# Mutating a helical minibinder against a WYL domain-containing protein

The surface that the binder covers is mostly helical, with aromatic and aliphatic side chains lying among charged ones, several of them arginines. It belongs to a WYL domain-containing protein from an Acidobacteriota bacterium, and the sequence shown may be only one domain of that protein.

Target sequence: MRSGARACRDSTMREKFRESRRYSVTMRLEPRLAEDFMSWRAAKLIDRADEWITLQAEFEDEEQACFAIMGMSARAEVIEPASLRERVRAGAAAVMARYGAAT

The binder is a 75-residue minibinder with three helices.

Starting design: MSRRERRRRALRRLLRRAQRLVDRLVARGASDDEKLAALLRFLRRQIPPGMEYVIDYYMEEFFDAQDERAARLAA

A model of the two together, with the target as the first chain:
Amino acid sequence: MRSGARACRDSTMREKFRESRRYSVTMRLEPRLAEDFMSWRAAKLIDRADEWITLQAEFEDEEQACFAIMGMSARAEVIEPASLRERVRAGAAAVMARYGAAT
Amino acid sequence: MSRRERRRRALRRLLRRAQRLVDRLVARGASDDEKLAALLRFLRRQIPPGMEYVIDYYMEEFFDAQDERAARLAA
Repeated sequence: MRSGARACRDSTMREKFRESRRYSVTMRLEPRLAEDFMSWRAAKLIDRADEWITLQAEFEDEEQACFAIMGMSARAEVIEPASLRERVRAGAAAVMARYGAAT
Repeated sequence: MSRRERRRRALRRLLRRAQRLVDRLVARGASDDEKLAALLRFLRRQIPPGMEYVIDYYMEEFFDAQDERAARLAA
């Protein structure tokens, strides 16, 4: 595809900031959490199925995304990328191991 | 006063402080990169650990306020 001539844009703070948000995540959120999340930042609504809302949002990097999503606990599920999904799963498993009770 | 009203007032106060910071940097001839770095540093100090995702909201609100300010000055 021929890209349109993207003029060399002025380096505005807004544009520079948005360019720094290059880590794209697709995730499912419980509806109330999704509404709260969207009230705090731009997110693209992908789908709404029953009790879940699927969003696409940009983060600074995988570490920032993982940190934010771990704070949402079971109210969020990473769909893509697979590396982030696994990082969240491993983090949750590690937390469970810390709190594991011997019975 | 409602929780929503308190949040909006706090946001307005924060954006005014952010604008004053940027105005000082403009007066000193700071580059866009320097202004952005300083603004991000300032806003991050206002945000509790673990809530860094809120920074994007504050940044977009600041940029919108700048657009409104520029529109008023051009009128």

None of these binders has been made or assayed, and all structures and effects on binding are predictions.

At the start, binder helix 2 lies against the target's Met13, Lys16 and Phe17. Helix 3 runs from the target's Trp40 and Arg41, past Phe17, to Arg14, while helix 1 reaches Trp40 through a single arginine. Each trial mutates the working design, meaning the best so far, and is compared with it. Mutations always refer to the binder.

## Trial 1: R7A+I55V

R7A+I55V is predicted to be tolerated, with little change in binding. Alanine at position 7 in helix 1 gives up the arginine's packing against target Trp40, while valine at position 55 in helix 3 only grazes target Arg21, as isoleucine does. The Arg7 contact seems dispensable here, although the two mutations could offset each other. The starting sequence remains the working design.

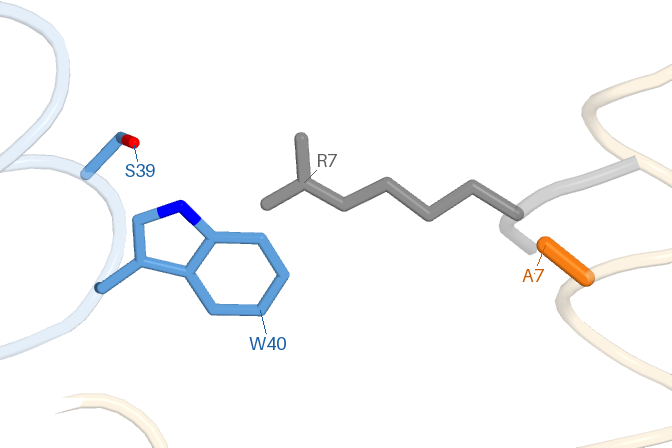
R7A near target Ser39 and Trp40, with the old side chain in gray, the new one in orange and target residues in blue. Here and below, any dashes link polar atoms that lie close in one sampled model; the text goes by what most predictions agree on, which may be fewer bonds.

## Trial 2: L40E+M51R

L40E+M51R is predicted to bind more tightly. In helix 2, position 40 exchanges packing on target Phe17 for a salt bridge with target Arg21, despite the like charge of target Glu60 nearby. In the loop, Arg51 replaces a methionine with no stable partner, pairing with target Asp36 and resting on Trp40. Binder Glu52 also gains packing on target Ala68, and binder Tyr53 a hydrogen bond to target Asp36. Better charge matching is a plausible cause, but neither mutation can be credited alone. Both enter the working design.

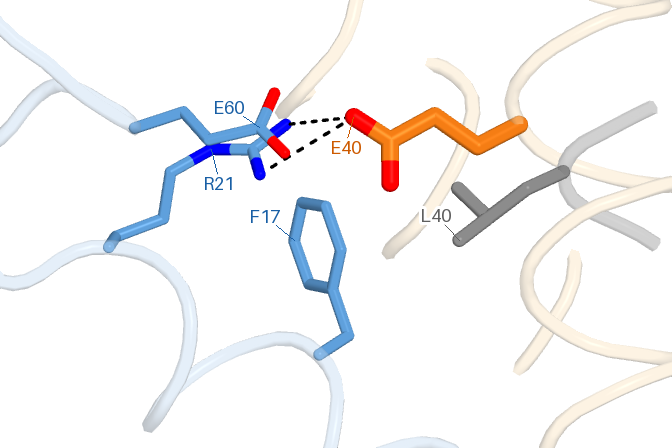
L40E with target Phe17, Arg21 and Glu60.

## Trial 3: M59P

With M59P, computed binding goes down. Met59 in helix 3 packs against target Phe17, whereas the proline variant cannot be placed reliably on the target. Proline lacks the amide hydrogen needed for helical hydrogen bonding, so it may distort the helix as well as remove a hydrophobic contact. Met59 stays.

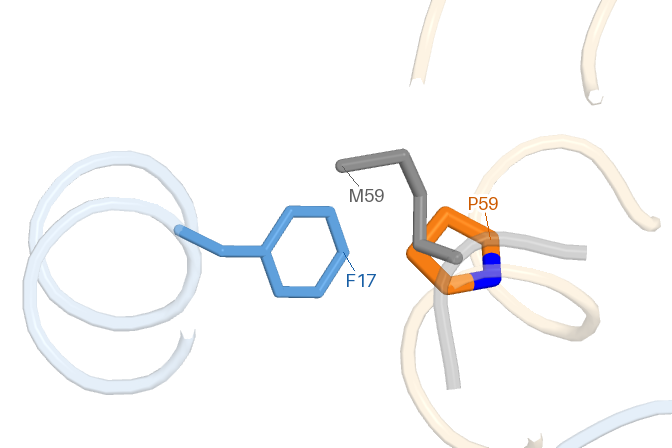
M59P beside target Phe17.

## Trial 4: R44H

R44H comes out about level in the prediction. Arg44 in helix 2 forms a salt bridge with target Glu60 but also sits near the positive charge of target Arg21. Histidine has neither interaction, and binder Glu52 loses its contact with target Ala68. Losing an attraction and a repulsion together may roughly balance out. The mutation is not adopted.

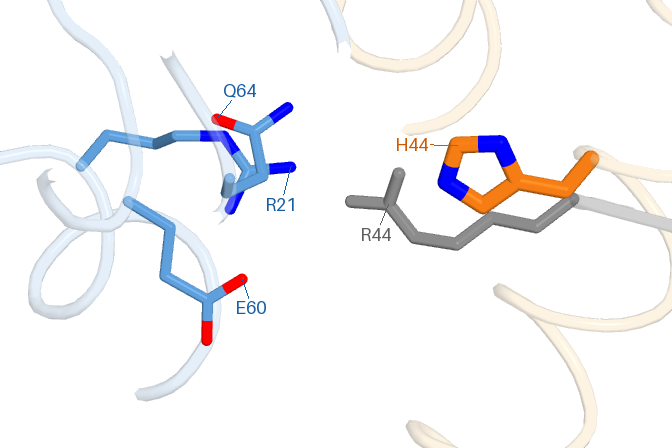
R44H with target Arg21, Glu60 and Gln64.

## Trial 5: Y57F

The modelled interface improves with Y57F. Both rings pack against target Trp40 from helix 3, and binder Arg7 loses its own contact with that tryptophan. The contacts offer no clear explanation, though removing the hydroxyl may spare a polar group from partial burial beside the indole ring. Phe57 is carried forward.

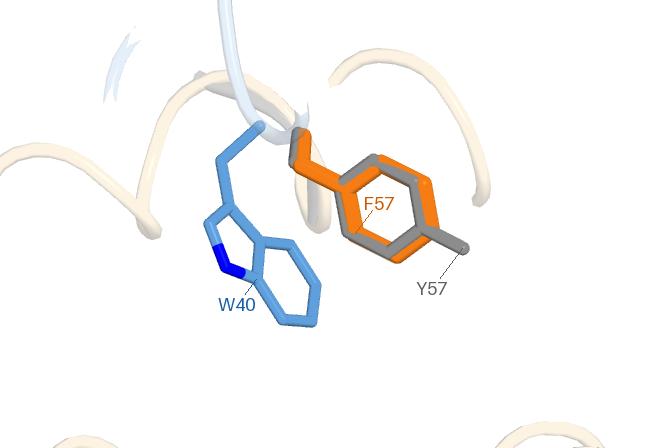
Y57F beside target Trp40.

## Trial 6: D33F+Y58N

D33F+Y58N is predicted to bind more weakly. Asp33 in helix 2 forms a salt bridge with target Lys16, and phenylalanine finds no partner in its place. Position 58 in helix 3 has no lasting target contact as either tyrosine or asparagine, while binder Glu60 gains packing on target Phe17. The lost ion pair is the visible suspect, but asparagine also favors helices poorly and may contribute. Neither mutation is kept.

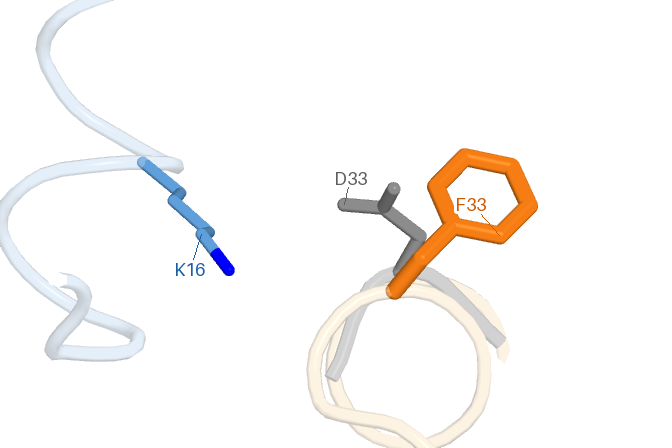
D33F beside target Lys16.

## Trial 7: L36Q+D56Y

L36Q+D56Y is predicted to be severely damaging, and the model finds no dependable binding arrangement. Leu36 in helix 2 normally packs against target Met13, Lys16 and Phe17. Asp56 in helix 3 pairs with target Arg21 and Arg41 and touches Phe17. The variant thus makes a hydrophobic contact polar and replaces a well-matched charge with a bulky neutral ring. Either could be responsible, and both are discarded.

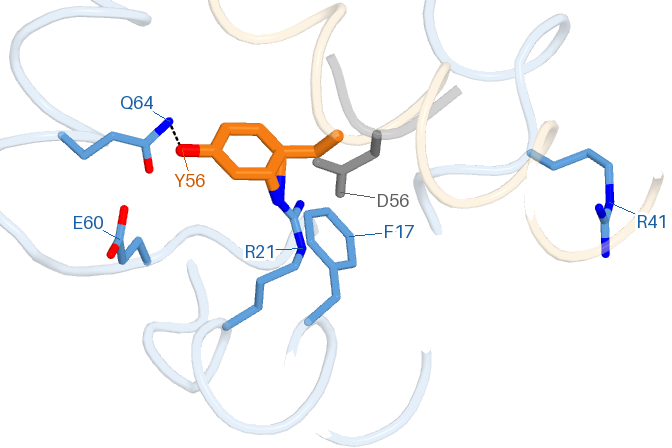
D56Y among target Phe17, Arg21, Arg41, Glu60 and Gln64.

## Trial 8: R44E

R44E comes out behind in the prediction. Reversing the charge removes the repulsion between binder Arg44 and target Arg21, but the glutamate forms no salt bridge and merely brushes target Gln64. Since histidine is tolerated here, the added negative charge may be the problem, in a region that already holds target Glu60 and binder Glu40. Arg44 is retained.

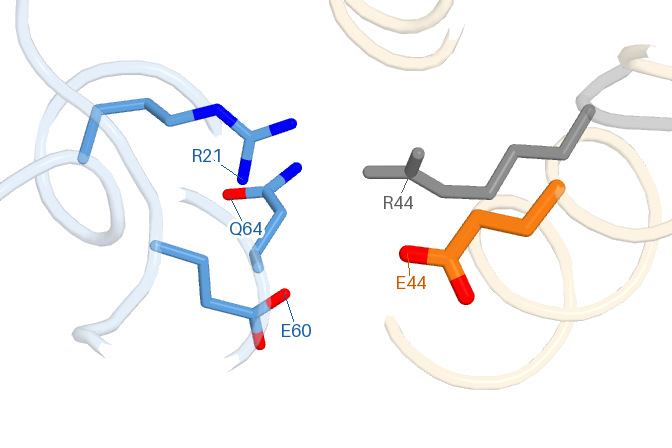
R44E with target Arg21, Glu60 and Gln64.

## Trial 9: R51I+F63K

Computed binding falls sharply with R51I+F63K, and the binder's position becomes uncertain. Isoleucine cannot reproduce the salt bridge from loop residue Arg51 to target Asp36. In helix 3, lysine replaces a phenylalanine that packs against target Met13, Arg14 and Phe17, putting a positive charge where it could repel Arg14. With both ends of the interface altered, the loss cannot be assigned to one mutation. The working design is unchanged.

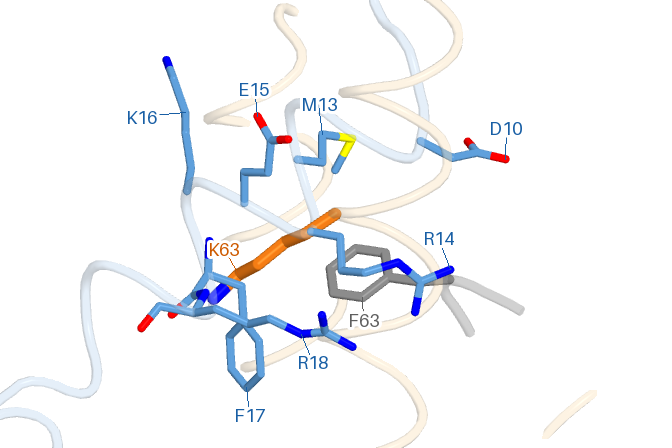
F63K, overlaid on the earlier design's pose, with target residues including Met13, Arg14, Phe17 and Arg18.

## Trial 10: Q66N

Q66N leaves predicted binding essentially unchanged. Neither amide at this helix 3 position holds a contact with the target, so shortening the side chain has little to disturb. The working design keeps Gln66.

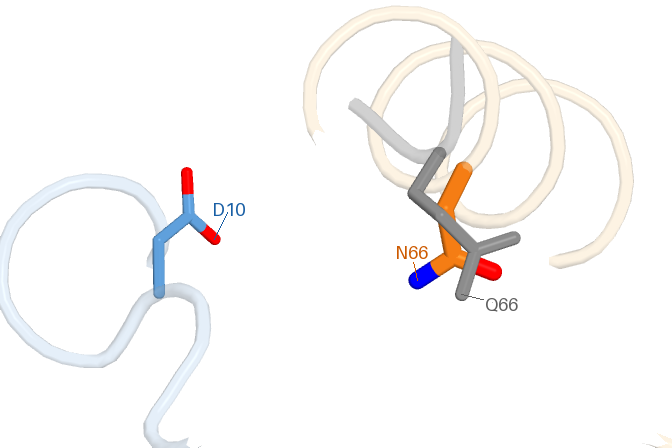
Q66N near target Asp10.

## Trial 11: I55L

The modelled interface deteriorates with I55L. Both isomers make only glancing contact with target Arg21, so the contacts do not account for the result. Isoleucine and the valine tolerated in trial 1 both branch at the beta carbon, which might suit local packing in helix 3, although valine was not tried alone. Ile55 stays.

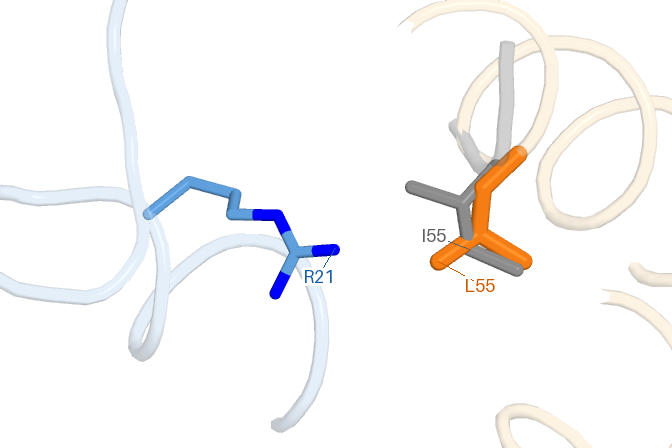
I55L beside target Arg21.

## Trial 12: Y53H

Y53H is predicted to be damaging. Tyr53 in helix 3 packs against target Leu33, Asp36, Phe37, Trp40, Arg41 and Met72, and hydrogen bonds to Asp36. Histidine keeps that bond, still meets Phe37 and Trp40, and adds Ala42, but loses the remaining packing. Binder Asp56 also parts from target Arg41. The smaller, more polar ring probably fills this largely hydrophobic pocket less well, and Tyr53 is retained.

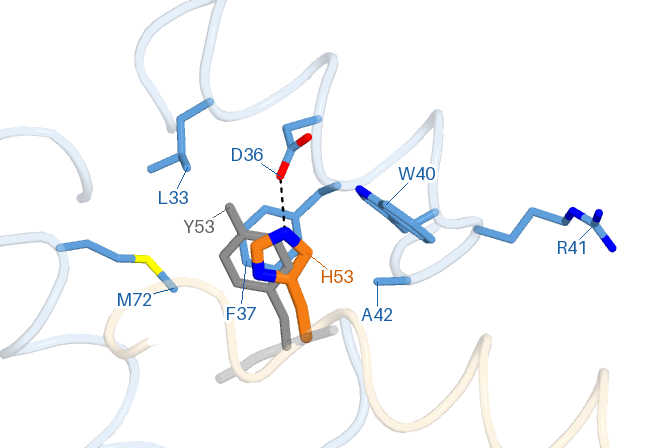
Y53H among target Leu33, Asp36, Phe37, Trp40, Arg41, Ala42 and Met72.

## Trial 13: L11A

L11A is predicted to bind much more tightly. Neither residue at this helix 1 position has a stable target contact, so the effect appears indirect. Binder Arg7 now hydrogen bonds to target Ser39, including its backbone, and returns to Trp40. Meanwhile, binder Arg51 leaves target Trp40 and binder Asp56 leaves target Phe17. The smaller side chain may let helix 1 settle differently against the rest of the binder, bringing Arg7 into position. Ala11 joins the working design.

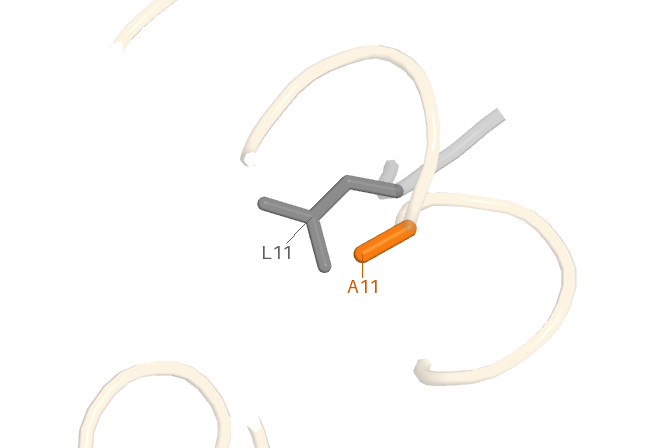
L11A, with no target residue close enough to be drawn.

## Trial 14: R44T

R44T is predicted to be tolerated, with no clear gain. Threonine ends the repulsion from target Arg21 but engages nothing itself, and binder Glu52 again loses target Ala68. Together with histidine and glutamate, this suggests that position 44 accepts neutral residues more readily than an acid. The mutation is not carried forward.

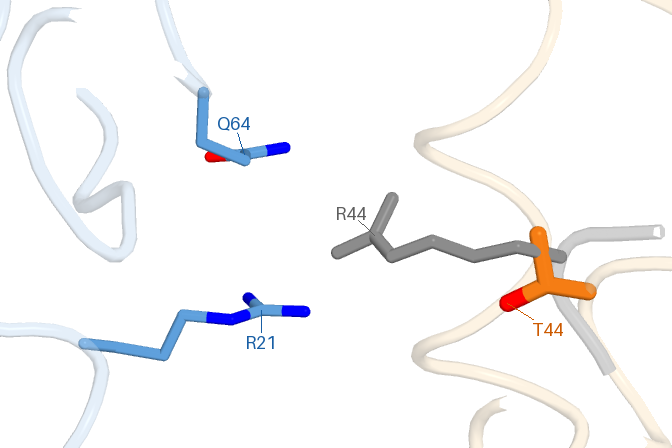
R44T with target Arg21 and Gln64.

## Trial 15: F63W

With F63W, the design comes out behind in the prediction. Tryptophan preserves the packing on target Met13 and Arg14 and the backbone hydrogen bond to Arg14, but loses the contact with target Phe17. The larger ring may be unable to sit as phenylalanine does, so extra hydrophobic area brings no benefit. Phe63 stays.

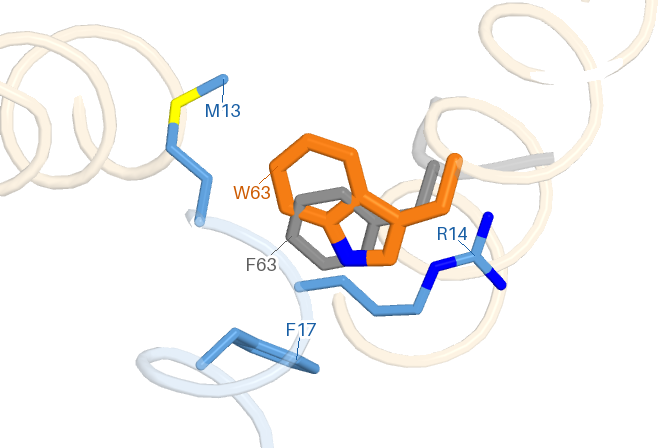
F63W with target Met13, Arg14 and Phe17.

## Trial 16: D32H

Computed binding holds roughly steady with D32H. Asp32 in helix 2 packs against target Lys16. Histidine keeps this contact, reaches target Thr12 and Met13, and hydrogen bonds to the backbone of target Ser11. These additions lie at the edge of the site, where exposure to water may limit their value. Asp32 is retained.

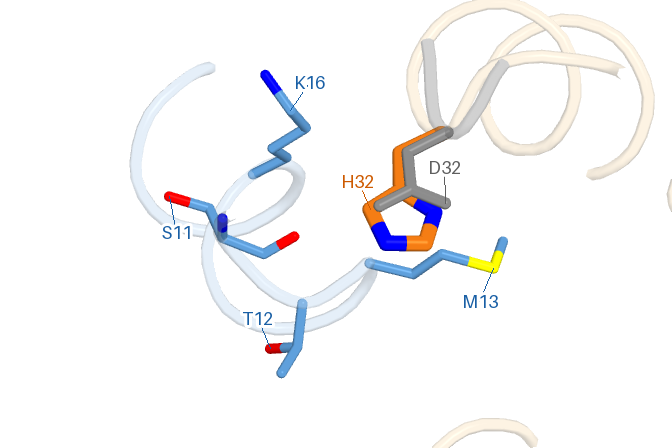
D32H with target Ser11, Thr12, Met13 and Lys16.

## Trial 17: E40P

E40P is predicted to make little difference. In the working design, binder Glu40 no longer pairs with target Arg21 but remains near the like charge of target Glu60. Proline removes this repulsion and just skims target Phe17. Elsewhere, binder Pro49 gains target Phe67, binder Asp32 loses target Lys16, and the repulsion between binder Arg44 and target Arg21 disappears. These changes may offset any strain in helix 2, and the glutamate itself seems dispensable at this stage. The working design is unchanged.

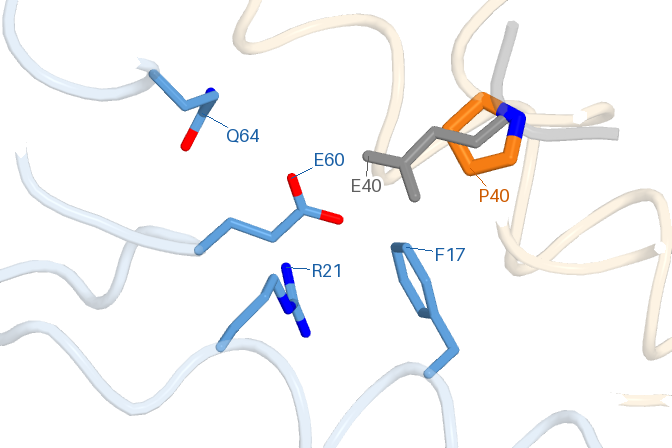
E40P with target Phe17, Arg21, Glu60 and Gln64.

## Trial 18: F57G

F57G is predicted to weaken binding. Glycine gives up the ring that packs against target Trp40 and forms a backbone-to-backbone hydrogen bond with it instead. Binder Tyr58 comes into contact with Trp40, binder Asp56 regains target Phe17, and binder Arg44 no longer lies near target Arg21. These adjustments apparently fail to replace the aromatic packing, and glycine may also loosen helix 3. Phe57 stays.

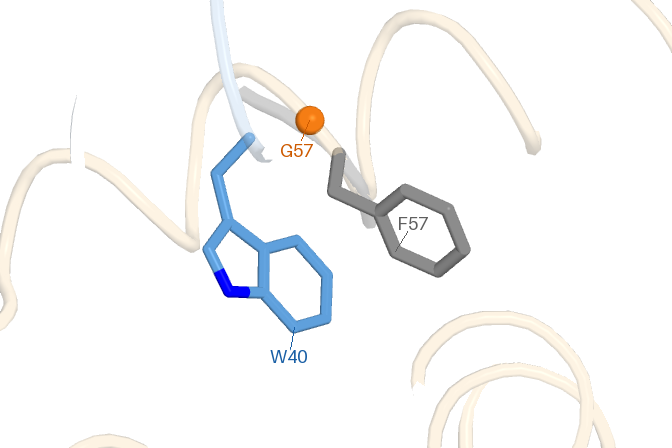
F57G beside target Trp40.

## Trial 19: Y53H

Y53H, now in a design containing Ala11, is predicted to bind far more weakly. As in trial 12, histidine bonds to target Asp36 and packs against Phe37, Trp40 and Ala42, but loses target Leu33, Arg41 and Met72. The repeated result suggests that the hydrogen bond cannot compensate for an underfilled pocket, though the contacts do not explain the larger penalty. Tyr53 is kept.

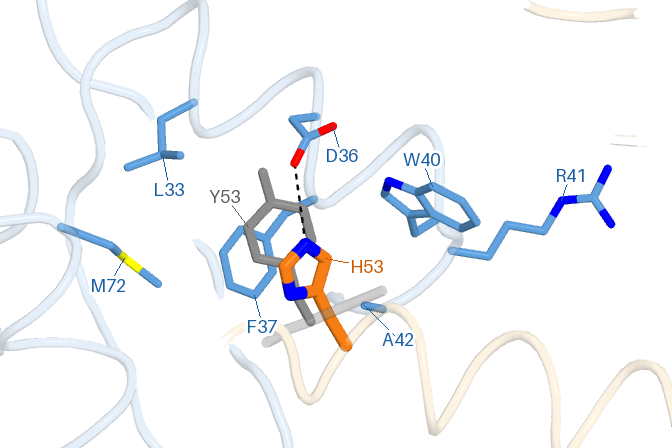
Y53H with target Leu33, Asp36, Phe37, Trp40, Arg41, Ala42 and Met72.

## The resulting design

The best design overall carries L11A+L40E+M51R+Y57F. It is predicted to bind much more tightly than the starting design, and its interface is modelled with confidence.

Final design: MSRRERRRRAARRLLRRAQRLVDRLVARGASDDEKLAALERFLRRQIPPGREYVIDFYMEEFFDAQDERAARLAA

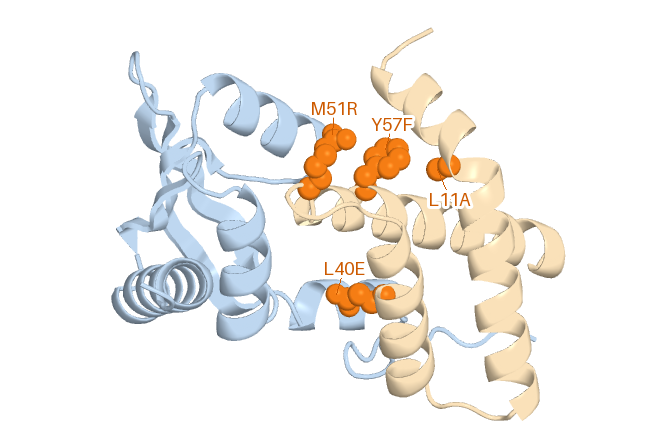
The final complex, with the target in pale blue, the binder in pale orange and side chains that differ from the start as orange spheres.

## What this target asks of a binder

The predictions favor well-fitted hydrophobic side chains at two patches. Around target Phe37 and Trp40, binder Tyr53 fills a pocket better than histidine, and Phe57 covers the tryptophan better than tyrosine or glycine. Around target Met13 and Phe17, binder Phe63 does better than tryptophan and is supported by Leu36 and Met59.

Complementary charges border these patches. Binder Asp33 pairs with target Lys16, Asp56 with target Arg21 and Arg41, and Arg7 and Arg51 with target Asp36. Binder Glu60, Asp64 and Asp67 meet target Arg14, with Glu60 also reaching Arg18. These pairings are worth preserving, although none is tested in isolation.

The predictions also favor alanine over leucine at binder position 11, away from the target, whereas the mutations tried at 32 and 66 change little. They argue against proline at 59, glutamate at 44 and leucine at 55, and against the pairs D33F+Y58N, L36Q+D56Y and R51I+F63K, each of which removes a salt bridge alongside another change.